Q: The target is the bacterial ribosomal silencing factor RsfS: MDYGQERAISAAQAAARKKALDIVVLDLKGIFPVADYFVICSGRSTAQLAAIVREVEDELKKSSDGSYRREGSPESGWILLDNGDVVIHIFSEEARKFYDIEHLWGDGRAILVNS

The starting binder is a nanobody: QVQLVESGGGLVQPGGSLRLSCVASGFSRISDYFTFTGWFRQAPGKEREGLSRILSFYGDSTSYSDSVKGRFTISRDNAKNTVYLQMNSLKPEDTAVYYCARPKTPPGPNIEYDYWGQGTQVTVSS

Predicted starting complex, target first:
């Protein structure tokens, strides 16, 4: 398991601690030119989205390479936390269905994460 | 900081062509893949009109308003972080300030354009 996969799983586990829904880790190595892993999850309310974001941000700060950039907002229904090789997407349920980004690279890229 | 800059405007005769450029800087490399860059125009005393947009993360899906369909073409060069608007068969009624815009990345389910360039003037006159 490489360091990027470990960070992606740790971020997914942080999201799970705030009861994020349908947590998926995508392995995009060799396919997507700007990131190796996506973590994708959803929440049911803007308050839950904010809580998930904070927990994932706290998790990212624990590592020595934990710098990240945050974009989006709970109010927009899509928050992106860019940790370089790992990018975390936190969606409202409606935005996740609408954008459907997890299917851009086919179905065989998902890593199951036990929450 | 984040910035959009339009260029390529000017004075052109009816029937002529111009190509506008929209250069983005200060955005994250990820957000360039998950954005809906659009072109808009505003003539004096009129409301801003949407012309065309491009959907980066769906592989160059594009749309056009009826007023420009068939005459204008939107395209992109991701290596230069630039979106273009090729304007052909220009008419006096195309005279306006032209703007490019991007939503915050990631955008909400209803695409709202949060970042705007300062505009470039296009004047179509004999």
């Amino acid at each position: 398991m490489d360091y990027g996969q470990e960070r992606a799983i740790s971020a997914a586990q942080a999201a799970a601690r705030k009861k994020a829904l349908d947590i998926v880790v995508l392995d995009l190595k060799g396919i997507f030119p700007v990131a190796d892993y996506f973590v994708i999850c959803s929440g049911r309310s803007t308050a839950q989205l904010a809580a998930i974001v904070r927990e994932v941000e706290d998790e990212l700060k624990k590592s020595s390479d934990g710098s990240y950039r945050r974009e989006g907002s709970p109010e927009s229904g899509w928050i992106l936390l860019d940790n370089g090789d790992v990018v975390i997407h936190i969606f409202s349920e409606e935005a996740r269905k609408f954008y459907d980004i997890e299917h851009l690279w086919g179905d065989g890229r998902a890593i199951l994460v036990n929450s | 900081q984040v910035q959009l800059v339009e260029s390529g405007g000017g004075l052109v005769q009816p029937g002529g062509s111009l190509r506008l450029s929209c250069v983005a800087s200060g955005f994250s490399r990820i957000s360039d893949y998950f954005t809906f860059t659009g072109w808009f125009r505003q003539a004096p005393g009129k409301e801003r009109e949407g012309l065309s947009r491009i959907l980066s993360f769906y592989g160059d899906s594009t749309s056009y308003s009826d007023s420009v369909k068939g005459r204008f073409t939107i395209s992109r060069d991701n290596a230069k972080n630039t979106v273009y608007l090729q304007m052909n068969s220009l008419k006096p009624e195309d005279t306006a300030v032209y703007y490019c815009a991007r939503p915050k990345t990631p955008p909400g389910p209803n695409i709202e354009y949060d970042y705007w360039g300062q505009g470039t003037q296009v004047t179509v006159s004999s």

Where do they meet?

A: The site has a hydrophobic core, including target Val34, Trp78, Leu80, Tyr99 and Leu104, alongside acidic Glu71 and Asp82. All three binder CDR loops reach it. Numbering is sequential along each chain, with no antibody scheme. All structures and outcomes here are computed predictions, not measurements.

Q: Each trial makes swaps in the working design, the best binder so far. Is binding worse or better with p.Ile30Phe, p.Ser31Tyr and p.Pro107Val?

A: Worse, by prediction. In CDR1, binder Ile30 rests against target Val34 and Leu80 while Ser31 grazes target Glu71. In CDR3, Pro107 meets target Trp78 and Tyr99. The variant cannot be placed reliably, so contacts don't explain the loss.

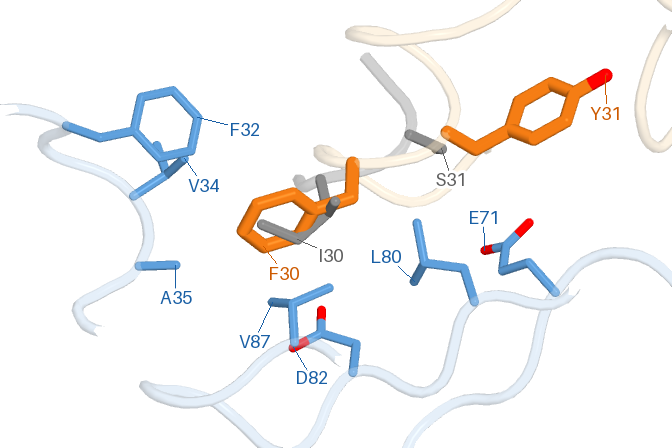
The swaps p.Ile30Phe and p.Ser31Tyr near target Val34, Glu71 and Leu80, with old side chains gray, new ones orange and target residues blue. Throughout, dashed lines are the polar contacts of just the one model drawn; the text follows the consensus of the predictions, so the two can differ.

Q: Can you tell me whether p.Ser31Arg and p.Phe57Trp damage the interface?

A: No, binding likely holds about level. Binder Arg31 forms a salt bridge with target Glu71. In CDR2, Trp57 keeps the old packing and adds a hydrogen bond to the backbone of target Tyr99. The extra contacts bring no clear benefit, so the starting design stays.

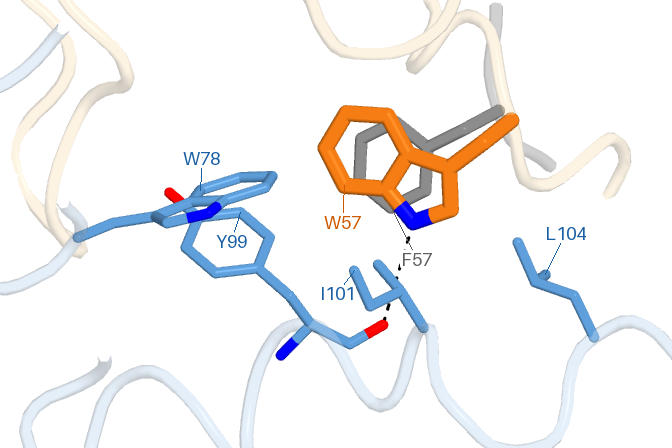
The swap p.Phe57Trp beside target Tyr99, Ile101 and Leu104.

Q: Give me a call on p.Ile30Leu, p.Leu55Phe, p.Asp60Arg and p.Thr105Leu: keep, cut, or indifferent?

A: Keep; predicted binding improves, and all four enter the working design. Binder Leu55 in CDR2 has no stable contact, whereas Phe55 reaches target Trp78, Tyr99 and Ile101, plausibly because a larger ring suits that aromatic patch. Binder Leu30 extends its packing to target Asp82 and Val87. Binder Arg60 finds no partner, and Leu105 loses a backbone hydrogen bond to target Gly72. No swap can take sole credit.

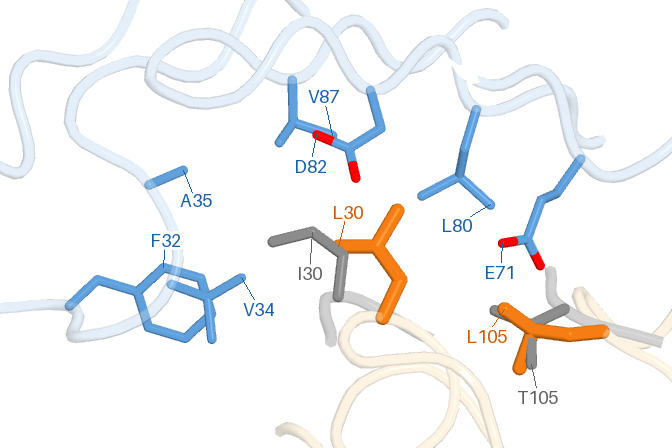
The swaps p.Ile30Leu and p.Thr105Leu with target Val34, Glu71, Leu80, Asp82 and Val87.

Q: Is binding worse or better with p.Ser61Phe and p.Pro107Thr?

A: Better, as modelled, and both are carried forward. Unlike the serine, binder Phe61 in CDR2 lies against target Phe98 and Tyr99, probably burying more aromatic surface. Binder Thr107 shifts its packing to target Ser76 and retains the backbone hydrogen bond to target Tyr99. Binder Arg60 now makes a salt bridge with target Asp100.

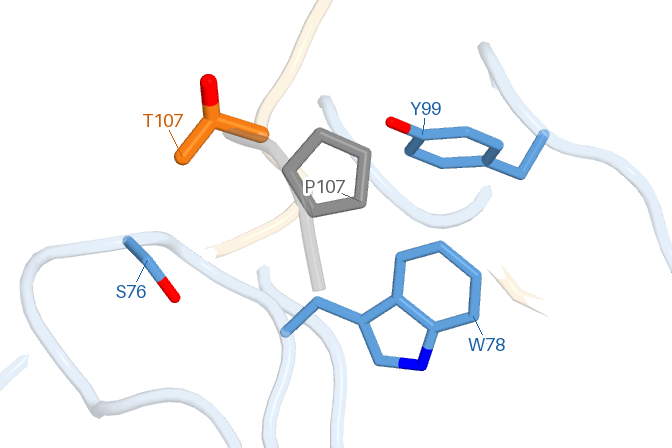
The swap p.Pro107Thr among target Ser76, Trp78 and Tyr99.

Q: Would p.Phe55Leu and p.Tyr58Asn damage the interface?

A: Yes, binding likely suffers badly. Binder position 55 loses target Trp78. Binder Tyr58 bonds to the backbone of target Tyr99 and leans on target Leu104, while Asn58 only brushes that leucine. The smaller side chains seem to lack reach. Farther off, binder Arg29 loses its polar contacts.

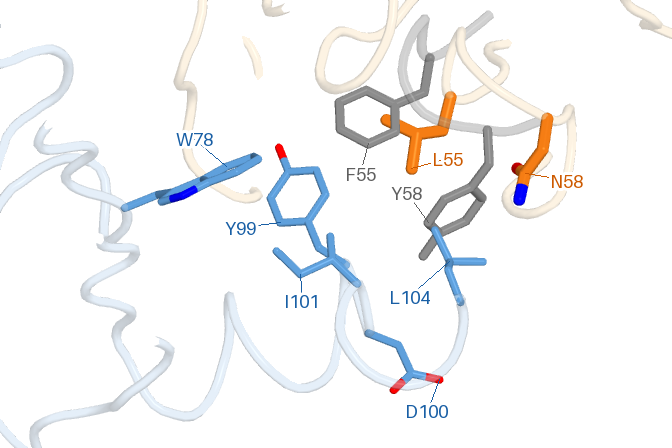
The swaps p.Tyr58Asn and p.Phe55Leu near target Trp78, Tyr99 and Leu104.

Q: Keep, cut, or indifferent on p.Ser28Thr, p.Tyr33Asp and p.Gly108Leu?

A: Cut; predicted binding falls sharply, and no dependable pose emerges. Binder Ser28 ordinarily hydrogen-bonds to target Glu71, and binder Tyr33 covers target Phe32 and Val34. Aspartate may be a poor match for that nonpolar pair, and leucine may crowd the spot where binder Gly108 skims target Phe98 and Tyr99.

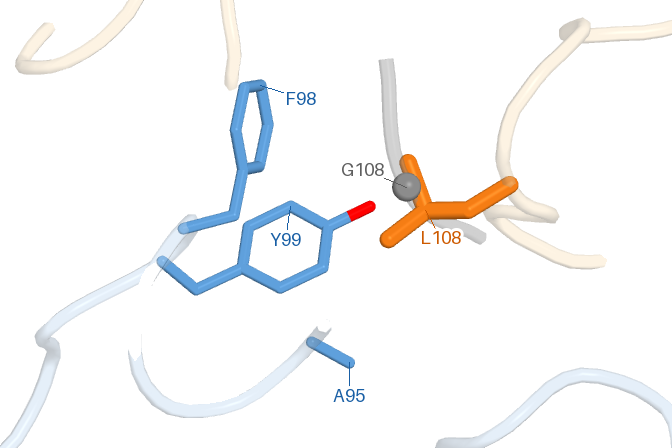
The swap p.Gly108Leu beside target Ala95, Phe98 and Tyr99.

Q: Is binding worse or better with p.Phe57Tyr, p.Gly59Val, p.Arg60Asp and p.Phe61Arg?

A: Worse, in the prediction. Binder Phe57 nestles among target Phe32, Ile101, Leu104 and Trp105, but tyrosine retains only Leu104, perhaps because its hydroxyl resists burial. Reversing the charge at binder position 60 removes the salt bridge, and binder Arg61 trades aromatic packing for a hydrogen bond to the backbone of target Phe98. Binder position 59 stays out of contact.

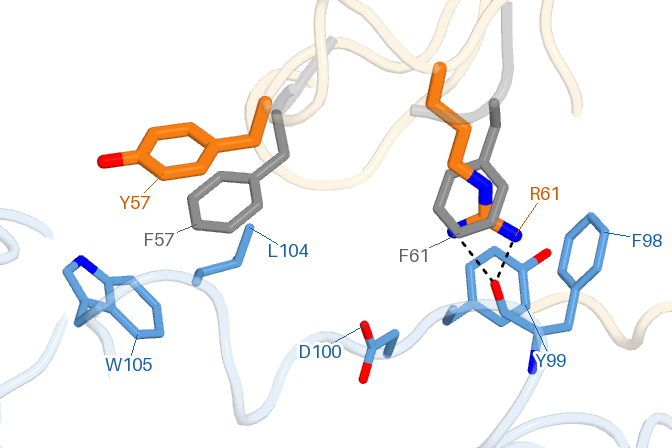
The swaps p.Phe57Tyr and p.Phe61Arg near target Phe98, Tyr99 and Leu104, with the old binder laid onto the new pose.

Q: Can you say whether p.Tyr33Leu, p.Phe34Ile and p.Thr107Phe harm the interface?

A: Yes, binding likely suffers greatly. Binder Phe34 normally sits among target Phe38, Trp78, Leu80 and His89, which isoleucine may not span. The binder also loses its ring at 33 and adds bulk at 107, next to target Ser76. With the new pose uncertain, the cause remains open.

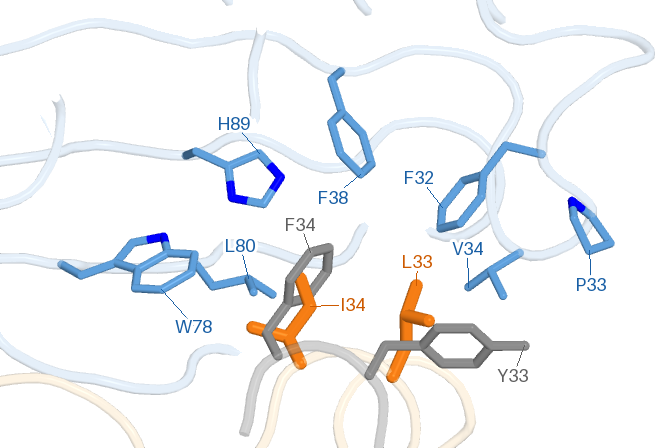
The swaps p.Phe34Ile and p.Tyr33Leu with target Phe32, Val34, Phe38, Trp78 and His89.

Q: What is your call on p.Phe55Val, p.Phe57Tyr and p.Arg60His?

A: Cut; computed binding is far worse. Binder Val55 no longer reaches target Trp78 or Tyr99, binder Tyr57 holds only target Phe32, and binder His60 loses the bridge to target Asp100. Histidine is shorter than arginine and mostly uncharged, which could explain that missing bridge.

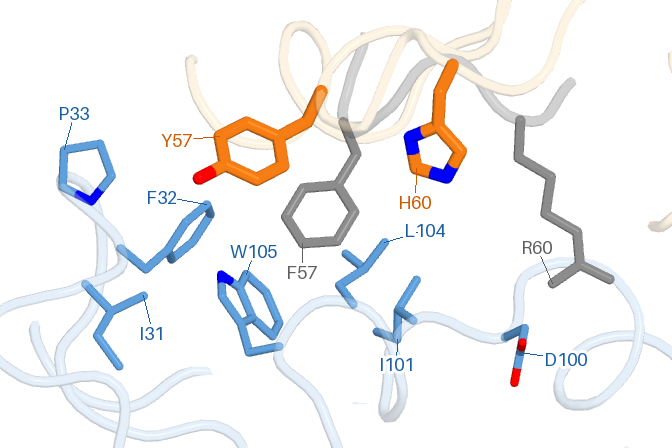
The swaps p.Phe57Tyr and p.Arg60His near target Phe32, Asp100, Ile101 and Leu104.

Q: Does binding get worse or better with p.Arg29Asn and p.Phe55Leu?

A: Much worse, as predicted, with no trustworthy pose. Binder Arg29 in CDR1 pairs with target Asp82 and hydrogen-bonds to the backbones of target Val34 and Gly84. A short, neutral asparagine probably cannot do the same, though losing the binder's Phe55 ring may also contribute.

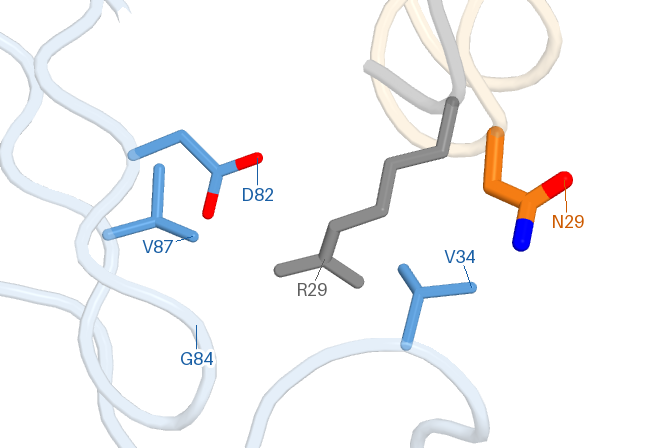
The swap p.Arg29Asn beside target Val34, Asp82 and Gly84.

Q: Do p.Phe55Leu, p.Phe61Ser and p.Thr107Ser damage the interface?

A: Yes, binding likely drops steeply. Binder positions 55 and 61 let go of target Trp78, Phe98 and Tyr99, binder Ser107 scarcely reaches target Ser76, and the binder's Arg60 salt bridge disappears. Uncovering the target's aromatic patch is a plausible cause.

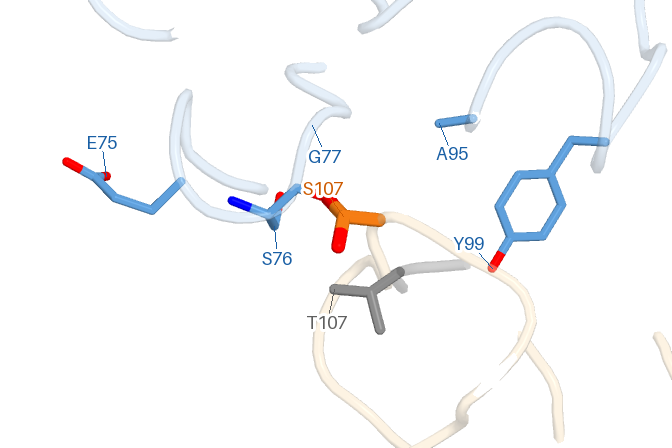
The swap p.Thr107Ser near target Ser76 and Tyr99.

Q: Give me a call on p.Arg29Ile, p.Tyr58Phe and p.Leu105Pro.

A: Cut; expected binding worsens greatly. The variant has no reliable placement, so only chemistry offers clues. Isoleucine cannot replace the polar bonds of binder Arg29, and phenylalanine lacks the hydroxyl that may link binder Tyr58 to target Tyr99. Proline could also distort CDR3 where it meets target Gly72.

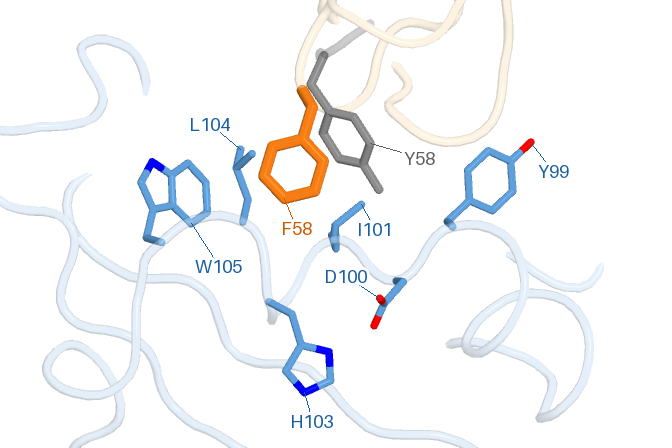
The swap p.Tyr58Phe near target Tyr99, Asp100 and Leu104, with the variant laid onto the earlier design's pose.

Q: Is binding worse or better with p.Tyr58Trp, p.Arg60Ser and p.Phe61Ser?

A: Far worse, as modelled. Binder Trp58 lies against target Leu104 and Trp105 but gives up the hydrogen bond to target Tyr99. The serines abandon the bridge to target Asp100 and the packing against target Phe98 and Tyr99. A bigger ring apparently cannot compensate.

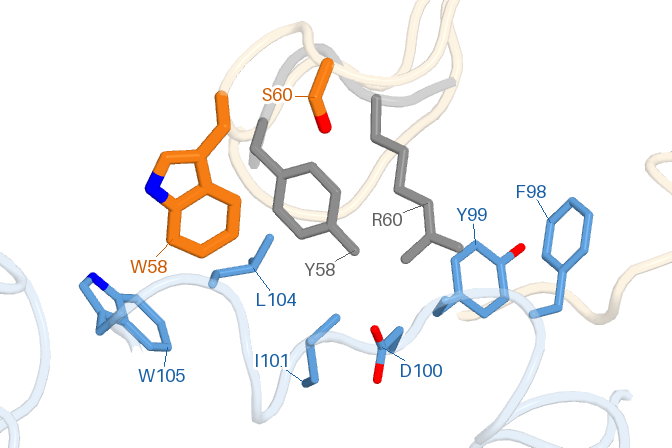
The swaps p.Tyr58Trp and p.Arg60Ser with target Tyr99, Asp100, Leu104 and Trp105.

Q: Would you expect p.Phe36Leu and p.Ile111Asp to damage the interface?

A: Yes, binding likely suffers heavily. Binder Phe36 presses against target Tyr99, which leucine hardly reaches. Binder Ile111 in CDR3 grazes the same tyrosine, and aspartate loses that touch. A charge near this aromatic surface might be costly, but these modest contact changes don't fully explain the drop.

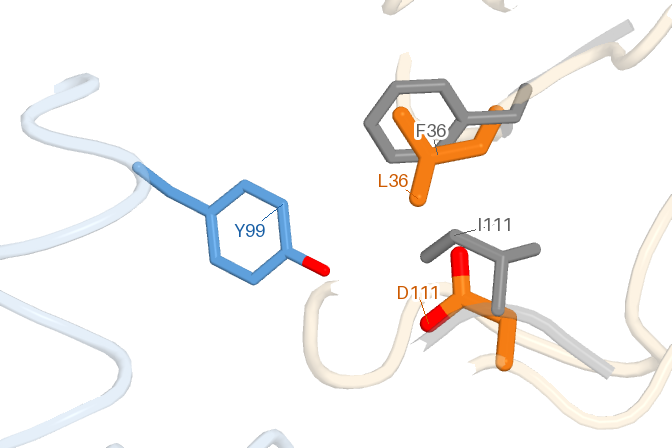
The swaps p.Phe36Leu and p.Ile111Asp beside target Tyr99.

Q: Keep, cut, or indifferent on p.Ser28Arg, p.Phe36Gly and p.Phe57Asn?

A: Cut; predicted binding is much weaker. The binder sheds one ring facing target Tyr99 and another facing the hydrophobic cluster around target Leu104, and replaces the serine bonded to target Glu71. Lost packing is a reasonable guess, but the pose is too uncertain to confirm it.

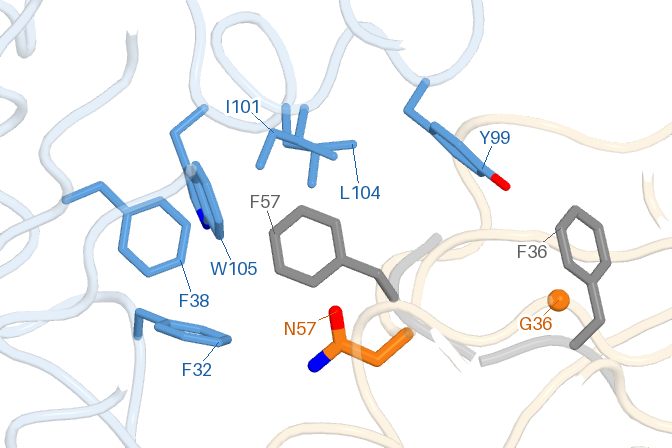
The swaps p.Phe57Asn and p.Phe36Gly near target Phe32, Tyr99, Ile101 and Leu104.

Q: Is binding worse or better with p.Leu30Asn and p.Phe36Trp?

A: Far worse, by prediction, and without a settled pose. Binder Leu30 sits against target Asp82 and Val87 in a largely nonpolar area that may disfavor asparagine. Tryptophan might also fit poorly where binder Phe36 meets target Tyr99.

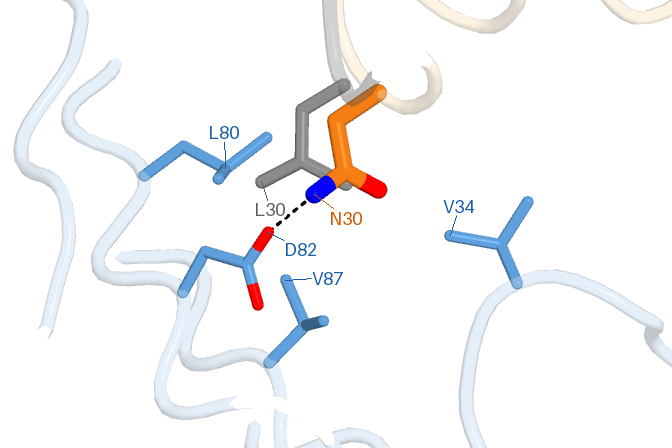
The swap p.Leu30Asn among target Val34, Leu80, Asp82 and Val87.

Q: Can you tell me whether p.Asp32Gly, p.Pro103Thr and p.Ile111Val damage the interface?

A: No, they likely benefit binding, and all three join the working design. None of the new residues touches the target steadily. Elsewhere, binder Leu105 gains packing against target Glu71 and Leu80, while binder Ser28, Ser31 and Thr107 lose hydrogen bonds to target Glu71 or Tyr99. The loops may settle differently, but the contacts give no clear explanation.

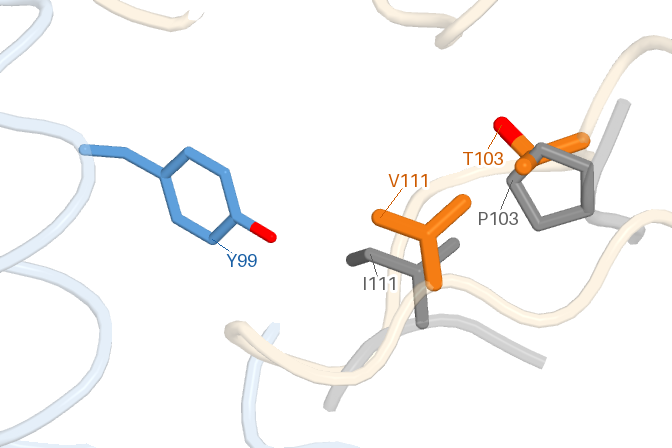
The swaps p.Ile111Val and p.Pro103Thr with target Tyr99.

Q: What is your call on p.Tyr58Leu and p.Thr107Asn?

A: Cut; modelled binding worsens. Binder Leu58 keeps target Leu104 but loses target Ile101 and the bond to the backbone of target Tyr99. Binder Arg60 takes up that bond but leaves target Asp100, while binder Asn107 still meets target Ser76. The tyrosine's mix of ring and hydroxyl may be what is missed.

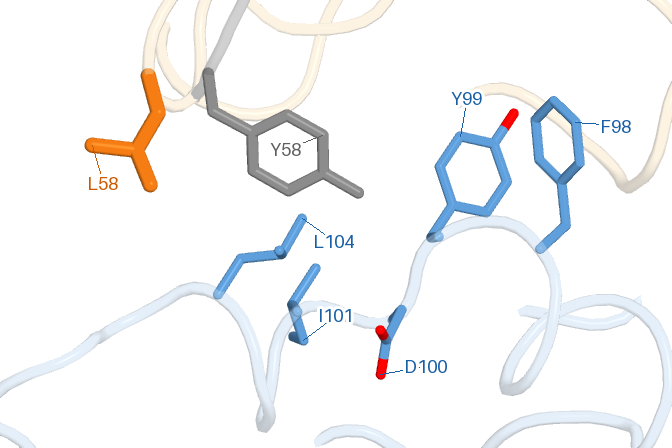
The swap p.Tyr58Leu near target Tyr99, Asp100, Ile101 and Leu104.

Q: Which design comes out best overall?

A: The one carrying p.Ile30Leu, p.Asp32Gly, p.Leu55Phe, p.Asp60Arg, p.Ser61Phe, p.Pro103Thr, p.Thr105Leu, p.Pro107Thr and p.Ile111Val. It is predicted to bind far better than the start, with moderate confidence in its interface.

Its sequence is: QVQLVESGGGLVQPGGSLRLSCVASGFSRLSGYFTFTGWFRQAPGKEREGLSRIFSFYGRFTSYSDSVKGRFTISRDNAKNTVYLQMNSLKPEDTAVYYCARTKLPTGPNVEYDYWGQGTQVTVSS

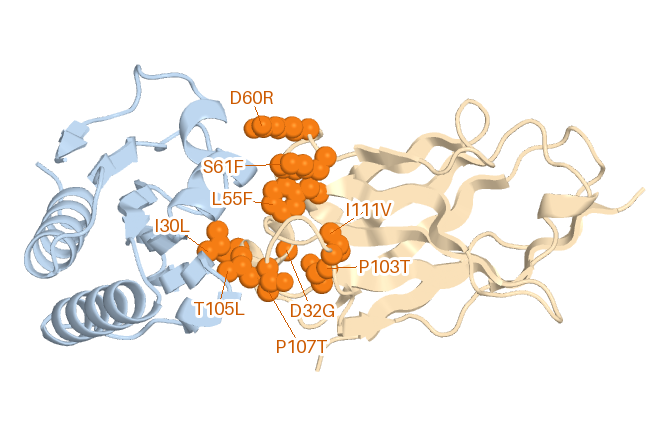
The whole final complex, with the target pale blue, the binder pale orange and side chains that differ from the start as orange spheres.

Q: What does this target want from a binder?

A: The predictions favor aromatic packing edged with polar contacts. In CDR2, that means Phe55 and Phe61 over target Trp78, Phe98 and Tyr99, and Phe57 in the cluster around target Leu104. Binder Tyr58 adds a hydrogen bond to the target backbone, and binder Arg60 offers a positive charge to target Asp100.

In CDR1, they favor Arg29 reaching the backbone of target Val34, an aliphatic Leu30 near target Leu80 and Val87, and rings at binder positions 33, 34 and 36. In CDR3, Leu105 and Pro106 cover target Trp78, with a small Gly108 beside target Tyr99.

They disfavor variants that shrink those rings, put polar groups on the hydrophobic patches or remove either arginine, and extra bulk or hydrogen bonds do not assure a gain. Because every trial combines swaps, each preference for a single position remains an inference.